Nanobody side chains against a phage tail assembly protein

The site on this phage tail assembly protein from Desulfovibrionaceae poses a mixed chemical problem. A strand offers backbone hydrogen bonds, while the helices beside it intersperse oily side chains with charged ones. A binder has to cover the nonpolar surface without leaving polar groups cut off from both water and partners.

Target sequence: MAEQTEVKKDVTYSPFTADYEDFDGKERKYTIRFRRPGRKELTTIAKASKAKQFDVMCNIITQIAHPDDAAQMKDIIKNEPVLAMSFVDTVFKKCGSGVVEPGN

Starting nanobody: QVQLVETGGGLVQPGGSLRLSCAASGFTFSSYPMGWARQVPGKGLEWVSRIESPRIKFYQDSVKGRFTISRDNAKSTVYLQMNSLKPEDTAVYYCAKDSDDGFEWYDLWGQGTQVTVSS

The predicted pose of the binder on its target:
């Protein structure tokens, strides 16, 4: 308990804003902040069976969401699963960052 | 041949607007999410926007409300409408195609178009 609080590494959260048109044509805007997933989280996804990967990724994306945004992320998972999958794809692409730079 | 070609960059005053276009060829454009990233002078590459579909678009915080990404699958073109431009938006802007790898960033990039915001 005390040793984790002594680590001076700050967790950096980056905001992701989605403009989303739901099935009924209603426009919605969401901003959710995420930290980078760690190696353990990525390994957990890679080891999950195909049938469980969506649920595993949804749990992890909620865990890496800023605490103040986590309830909104859970709501998106429940009510807008297509958007939730797009958040998962976008966040893990950025955070997986083997970003292939131009010219490489 | 697989390629992305950006156009529409230029010099503009703060508060101005530009529209970037990215023409794609040589792959099934409609099958891939597309995005924009920028290389700010003296800094690394940063993502700007991503479009999954006409209904699902993502923006980094510094551009939300000012930039709009869109795509026209019939023309194999992705656009970035840039309004209320600021000097900090000065960068080379690159169009990018999403990779087939779930954890790799984009795997095809254009040559870039310069946007300069200066009074």
């Amino acid at each position: 308990m005390a040793e984790q609080t002594e680590v001076k590494k700050d967790v950096t959260y980056s905001p992701f804003t989605a403009d989303y048109e739901d099935f009924d044509g209603k426009e919605r805007k969401y901003t959710i902040r995420f930290r980078r997933p760690g190696r353990k989280e990525l390994t957990t996804i890679a080891k999950a069976s195909k049938a469980k990967q969506f649920d595993v990724m949804c749990n992890i994306i909620t865990q890496i969401a800023h605490p103040d945004d986590a309830a909104q992320m859970k709501d998106i998972i429940k009510n807008e699963p297509v958007l939730a999958m797009s958040f998962v794809d976008t966040v893990f692409k950025k955070c997986g960052s083997g970003v292939v730079e131009p010219g490489n | 041949q697989v390629q992305l070609v950006e156009t529409g960059g230029g010099l503009v005053q703060p508060g101005g607007s530009l529209r970037l276009s990215c023409a794609a060829s040589g792959f099934t454009f409609s099958s891939y999410p597309m995005g924009w990233a920028r290389q700010v002078p003296g800094k690394g590459l940063e993502w700007v926007s991503r479009i999954e579909s006409p209904r699902i678009k993502f923006y980094q915080d510094s551009v939300k409300g000012r930039f709009t990404i869109s795509r026209d699958n019939a023309k194999s073109t992705v656009y970035l409408q840039m309004n209320s431009l600021k000097p900090e938006d000065t960068a080379v802007y690159y169009c990018a195609k999403d990779s087939d790898d779930g954890f790799e960033w984009y795997d095809l990039w254009g040559q870039g178009t310069q946007v300069t915001v200066s009074s």

All the structures and outcomes here come from computation, and none has been checked by experiment. Residues are numbered sequentially along each chain, not by an antibody scheme. Each candidate is made from and compared with the template, the best design so far, which at first is the starting nanobody.

Candidate 1 combines R55→K in the binder's CDR2 loop with S99→N in CDR3. R55 pairs its backbone with target E21, rests against that residue and hydrogen-bonds to the backbone of target D22, while S99 hydrogen-bonds to target K93. Is it true that these edits would leave binding unaffected?

Prediction: Yes, essentially unaffected, so the template stays. K55 keeps the E21 contacts but loses D22, N99 only grazes K93, and binder E52 gains a hydrogen bond to target S86. The losses may be minor or offset by the gain.

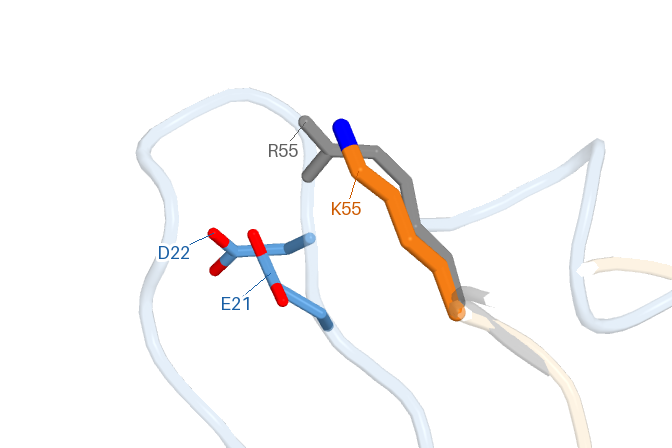
R55→K beside target E21 and D22, with the old side chain gray, the new one orange and target residues blue. These views use one predicted model apiece and draw its polar contacts as dashes; the text follows the consensus of the predictions, so the two can differ.

Candidate 2 makes F58→L in CDR2, where the phenyl ring lies against target A18 on the strand and S86, F87 and T90 on a helix. Does the nanobody bind better with this edit?

Prediction: No, worse. The model cannot place this variant reliably, but leucine plausibly fills the space between strand and helix less fully than a ring.

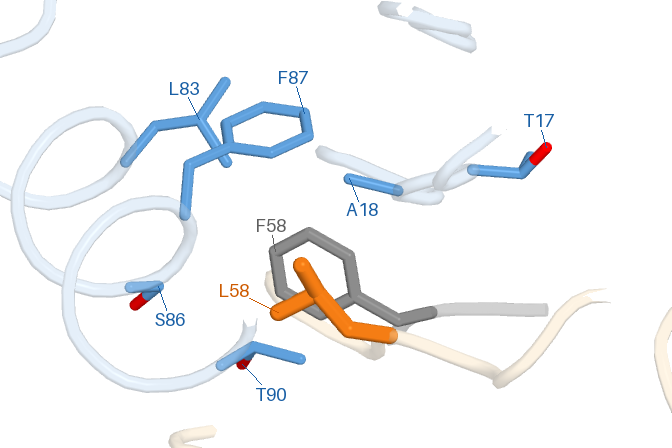
F58→L among target A18, S86, F87 and T90.

Candidate 3 pairs F58→L with I56→F, also in CDR2. I56 touches target Y20, V82, L83 and S86, next to the patch that F58 covers. How is the thermodynamic favourability of binding affected?

Prediction: It goes down. The new contacts are uncertain, though a ring at binder position 56 apparently does not make up for the one removed at 58.

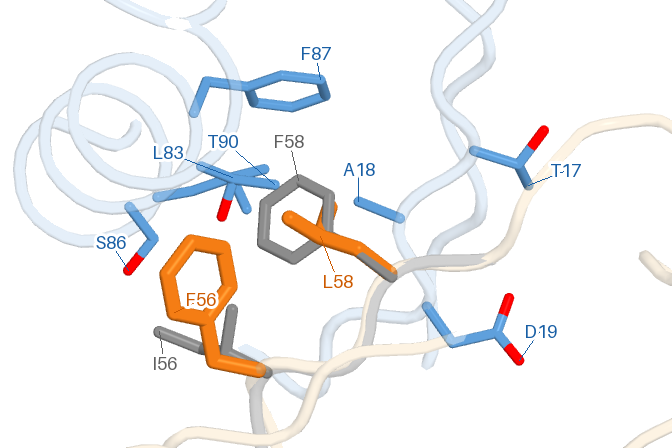
I56→F and F58→L laid onto the template's pose, near target A18, L83, S86 and F87.

Candidate 4 makes D98→Q and G102→E in CDR3. D98 lies against target K93 and forms a salt bridge with it, whereas G102 hardly reaches that lysine. Would binding be unaffected?

Prediction: No, binding would drop. No dependable bound structure emerges. Neutral glutamine cannot keep the salt bridge, and the new glutamate might repel target D89, so either edit could be responsible.

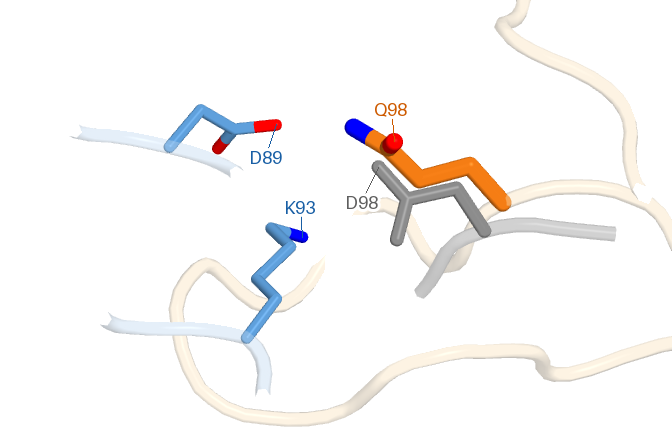
D98→Q near target D89 and K93.

Candidate 5 combines Y59→D in CDR2 with Y106→F in CDR3. Y59 pairs its backbone with target T17 and leans on target D19, while Y106 just brushes target V100. Does this pair improve binding?

Prediction: No, binding is worse. The geometry is unresolved and the edits are not separated, but an aspartate beside target D19 could replace packing with charge repulsion.

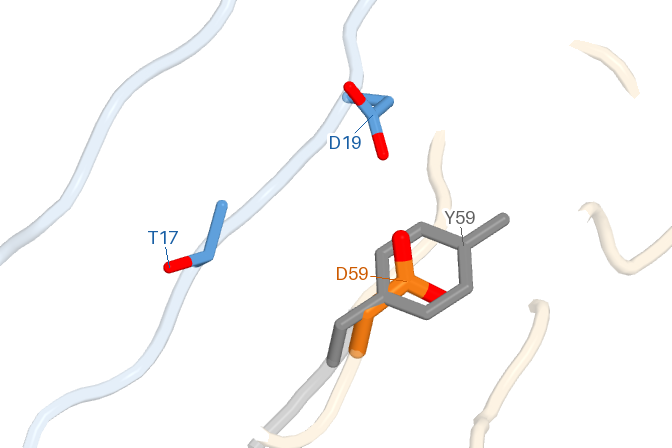
Y59→D beside target T17 and D19.

Candidate 6 makes K57→N and F58→Y in CDR2. K57 shares a backbone hydrogen bond with target D19, and F58 sits between the target's strand and helix. What happens to the favourability of binding?

Prediction: It goes down, and the complex is too uncertain to inspect. Tyrosine's hydroxyl may be hard to bury here, or the positive charge may be missed near the acidic strand.

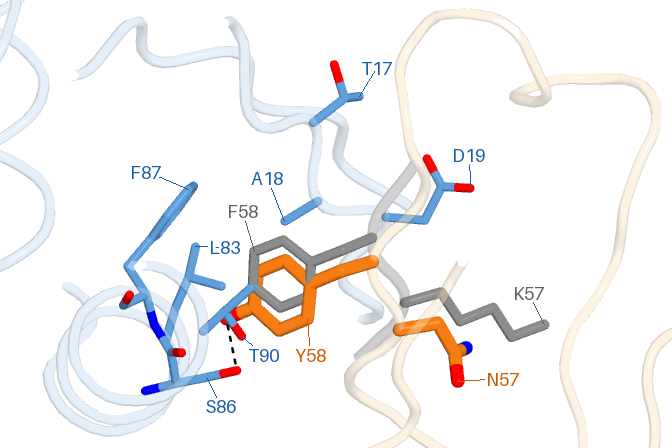
K57→N and F58→Y with target A18, D19, S86, F87 and T90.

Candidate 7 joins R55→K to G102→L. R55 contacts target E21 and D22, and G102, lacking a side chain, only skims target K93. Is it true that binding would stay the same?

Prediction: No, binding would rise, and both edits enter the template. K55 retains the E21 contacts, while L102 reaches target M57 and D89. Extra surface burial by leucine is a plausible reason, although neither edit is tried alone.

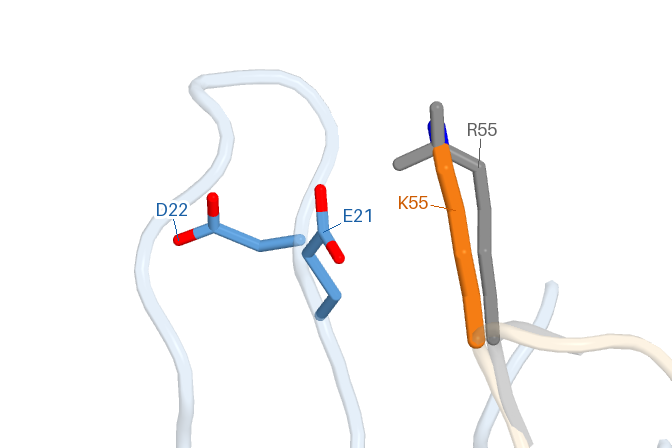
R55→K near target E21 and D22.

Candidate 8 makes D100→G in CDR3, at an aspartate with no lasting target contact. Does the nanobody bind better with glycine here?

Prediction: No, about the same, and the edit is not kept. Glycine also stays clear of the target. A backbone hydrogen bond to target K93 passes from binder S99 to D101, which looks like an even trade.

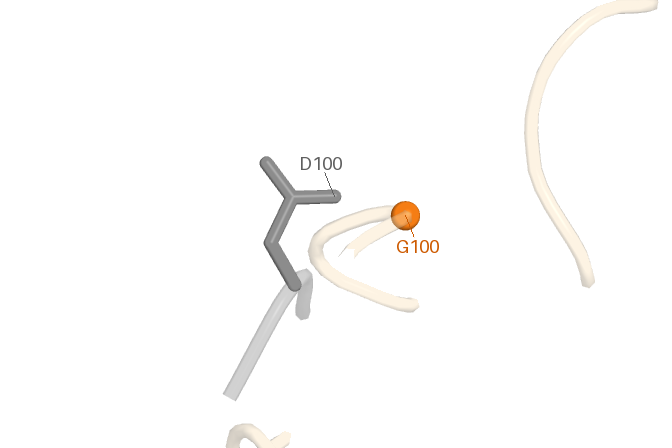
D100→G, with no target residue close enough to be drawn.

Candidate 9 makes K57→R at the CDR2 position whose backbone pairs with target D19. How is the favourability of binding affected?

Prediction: It is essentially unaffected, so K57 stays. Arginine keeps the backbone bond, rests on D19 and forms a salt bridge with target E27, while binder I56 gains contact with target L83. The added salt bridge may barely repay the cost of taking its charges out of water.

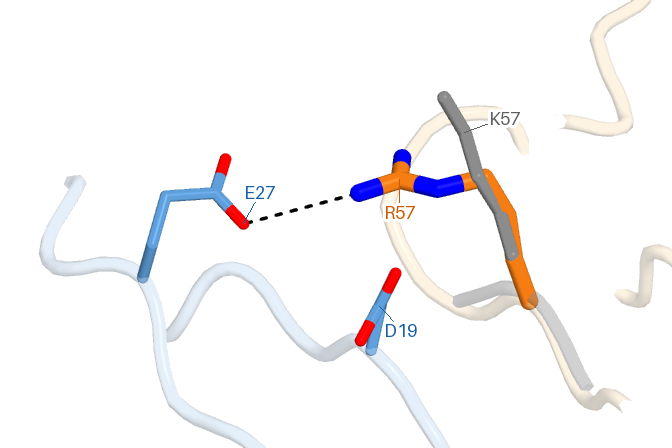
K57→R with target D19 and E27.

Candidate 10 makes L102→Y in CDR3, where leucine lies against target M57 and D89. Would this leave binding unaffected?

Prediction: Yes, more or less, and leucine is retained. Tyrosine touches the same residues. Elsewhere, binder I56 picks up target V82 and L83, and binder D101 gains a backbone hydrogen bond to target K93. Either bulky side chain seems able to cover this patch.

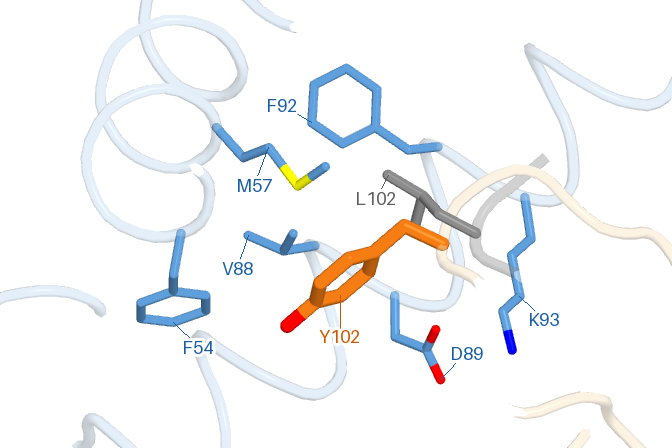
L102→Y among target M57, V88, D89 and F92.

Candidate 11 makes F58→A, replacing the CDR2 ring that contacts target A18, S86, F87 and T90. Is binding better with alanine?

Prediction: No, far worse. No reliable pose is found, but a lone methyl group would probably leave a hollow between the target's strand and helix.

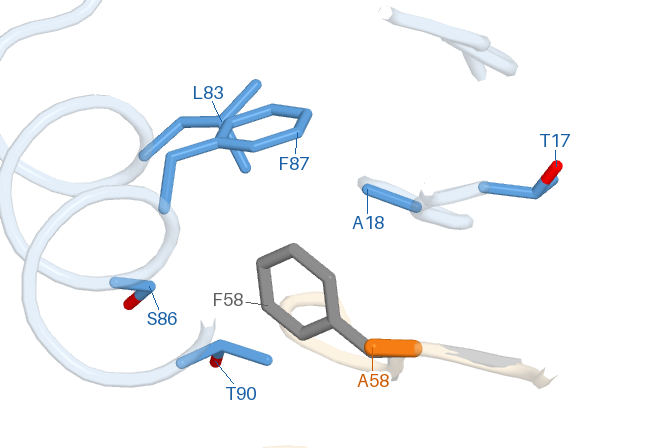
F58→A laid onto the template's pose, with target A18, S86, F87 and T90.

Candidate 12 tries F58→L at that same strand and helix contact, now in the template carrying K55 and L102. How does the favourability of binding respond?

Prediction: It goes down. Leucine reaches target A18, F87 and T90 but misses S86. Binder I56 gains target V82, and framework W47 loses target K94. Leucine costs less than alanine does, which suggests that filling this space matters.

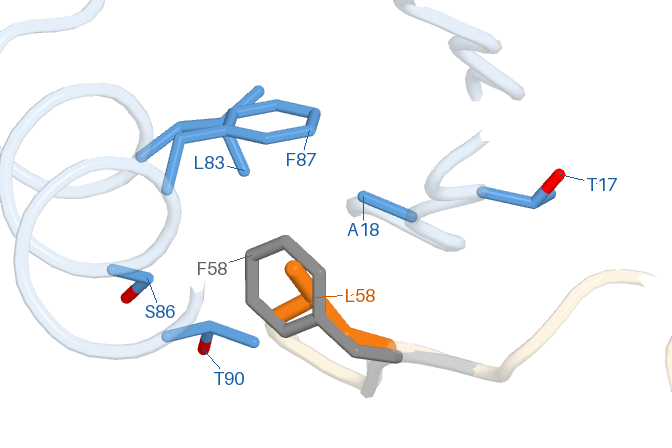
F58→L beside target A18, S86, F87 and T90.

Candidate 13 makes W105→G in CDR3, removing an indole that rests on target K93 and V99. Is it true that binding would be unaffected?

Prediction: No, binding would rise, and G105 joins the template. Glycine makes no persistent target contact, so the contacts do not explain the gain. Less bulk or a freer backbone may let CDR3 settle more comfortably.

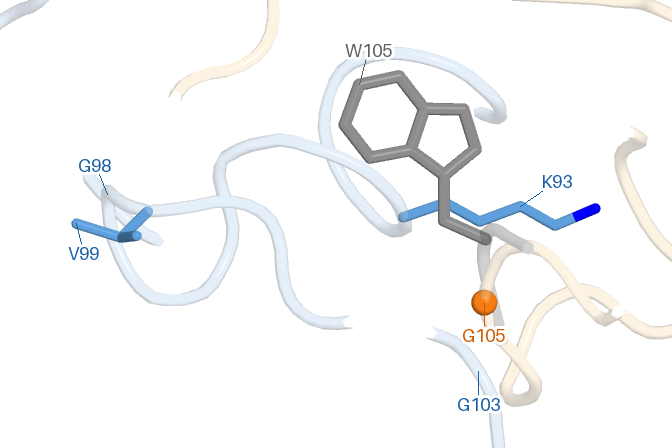
W105→G near target K93, G98, V99 and G103.

Candidate 14 makes R50→Y in CDR2. R50 presses against target T90 and hydrogen-bonds to it, while sitting near the like charge of target K93. Does the nanobody bind better with tyrosine?

Prediction: No, worse. Tyrosine still touches T90 but lacks the hydrogen bond, and binder L102 loses contact with target F92. These losses seem to outweigh any relief from repulsion.

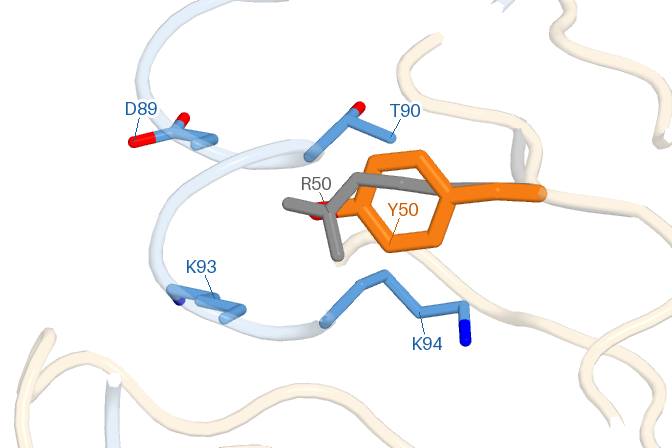
R50→Y with target D89, T90, K93 and K94.

Candidate 15 makes D100→G in the template that now has G105. The CDR3 aspartate again has no stable partner on the target. How is the thermodynamic favourability of binding affected?

Prediction: It goes up, and G100 is carried forward. The glycine only brushes target K93, but binder R50 gains contact with target D89 and binder L102 with target I45, while framework L45 loses target P102. The same edit makes little difference alongside W105 in candidate 8, so the two glycines may together allow a different loop shape.

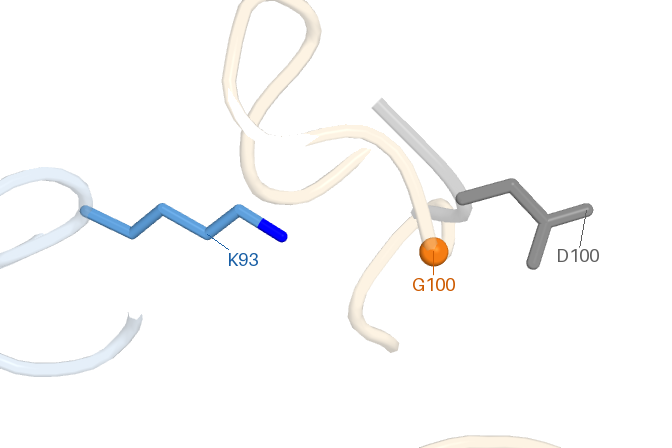
D100→G near target K93.

Candidate 16 makes G105→S in CDR3, where glycine now lightly touches target K93. Would so small an addition leave binding unaffected?

Prediction: No, binding would drop. Serine grazes target N104. Binder D98 stops packing against target K93 and lies near the like charge of target D89, binder R50 loses its packing with D89, and binder L102 shifts from target I45 to D89. Since tryptophan also does worse than glycine, the loop may prefer a shape that a side chain here hinders.

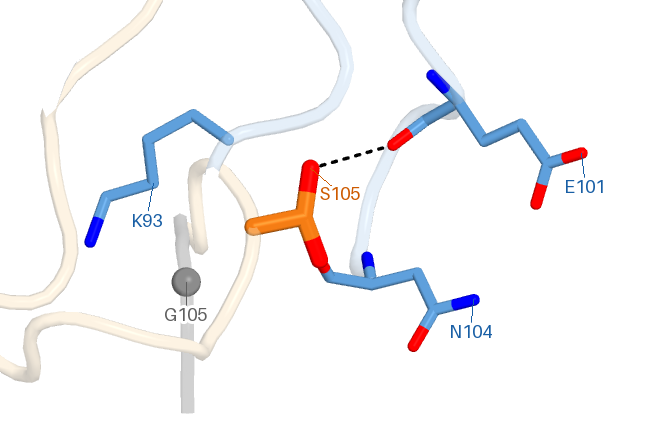
G105→S with target K93, E101 and N104.

Candidate 17 makes D98→Y at the CDR3 aspartate that lies against target K93 and forms a salt bridge with it. Does this edit improve binding?

Prediction: No, binding is far worse. The new contacts cannot be assigned with confidence. Tyrosine, like the earlier glutamine, removes the charge that pairs with K93, and its bulk may also crowd the loop.

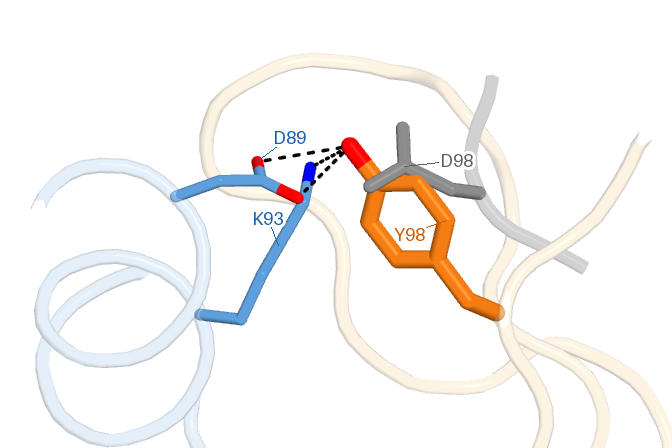
D98→Y beside target D89 and K93.

Candidate 18 combines K55→V and F58→R in CDR2. K55 touches target E21 and pairs with its backbone, while F58 covers target A18, S86, F87 and T90. What happens to the favourability of binding?

Prediction: It goes down sharply, with no trustworthy pose. Burying a charge in place of the ring is likely costly, but valine may contribute too.

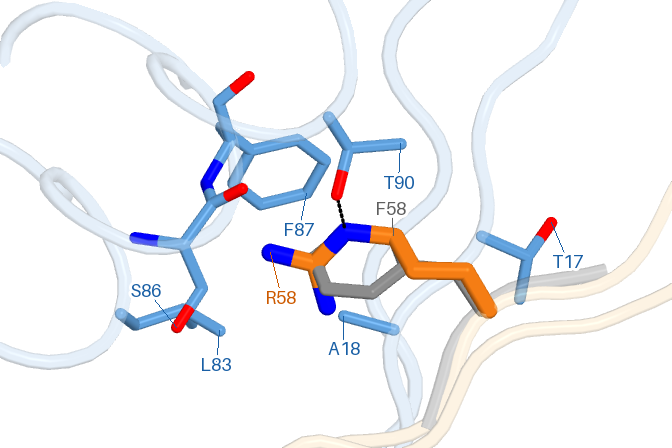
F58→R among target A18, S86, F87 and T90.

The best design overall is candidate 15, which carries R55→K, D100→G, G102→L and W105→G. It is predicted to bind far better than the starting nanobody, with moderate confidence in the modelled interface.

Final sequence: QVQLVETGGGLVQPGGSLRLSCAASGFTFSSYPMGWARQVPGKGLEWVSRIESPKIKFYQDSVKGRFTISRDNAKSTVYLQMNSLKPEDTAVYYCAKDSGDLFEGYDLWGQGTQVTVSS

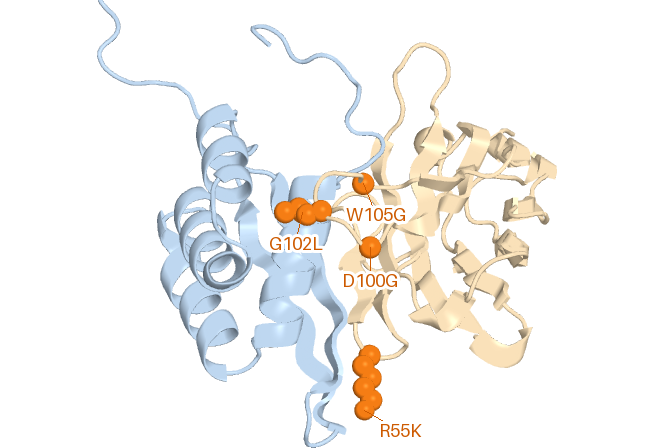
The whole final complex, with the target pale blue, the binder pale orange and side chains that differ from the start as orange spheres.

The predictions favour a binder whose CDR2 runs along the target strand, with the backbones of K55, K57 and Y59 bonded to target E21, D19 and T17. Lysine or arginine appears acceptable at binder positions 55 and 57. Position 58 does best with phenylalanine bridging strand and helix, and position 50 with an arginine that hydrogen-bonds to target T90 and, in the final design, forms a salt bridge with target D89.

In CDR3, they favour aspartate at 98 opposite target K93, and a bulky residue such as leucine or tyrosine at 102, where the final leucine meets target I45, V88, F92 and K93. Glycine is preferred at binder position 105 and, once that is in place, at 100. They argue against shrinking binder F58, replacing R50 or D98 with tyrosine, or putting serine or tryptophan at 105. Additional contacts alone do not ensure better predicted binding.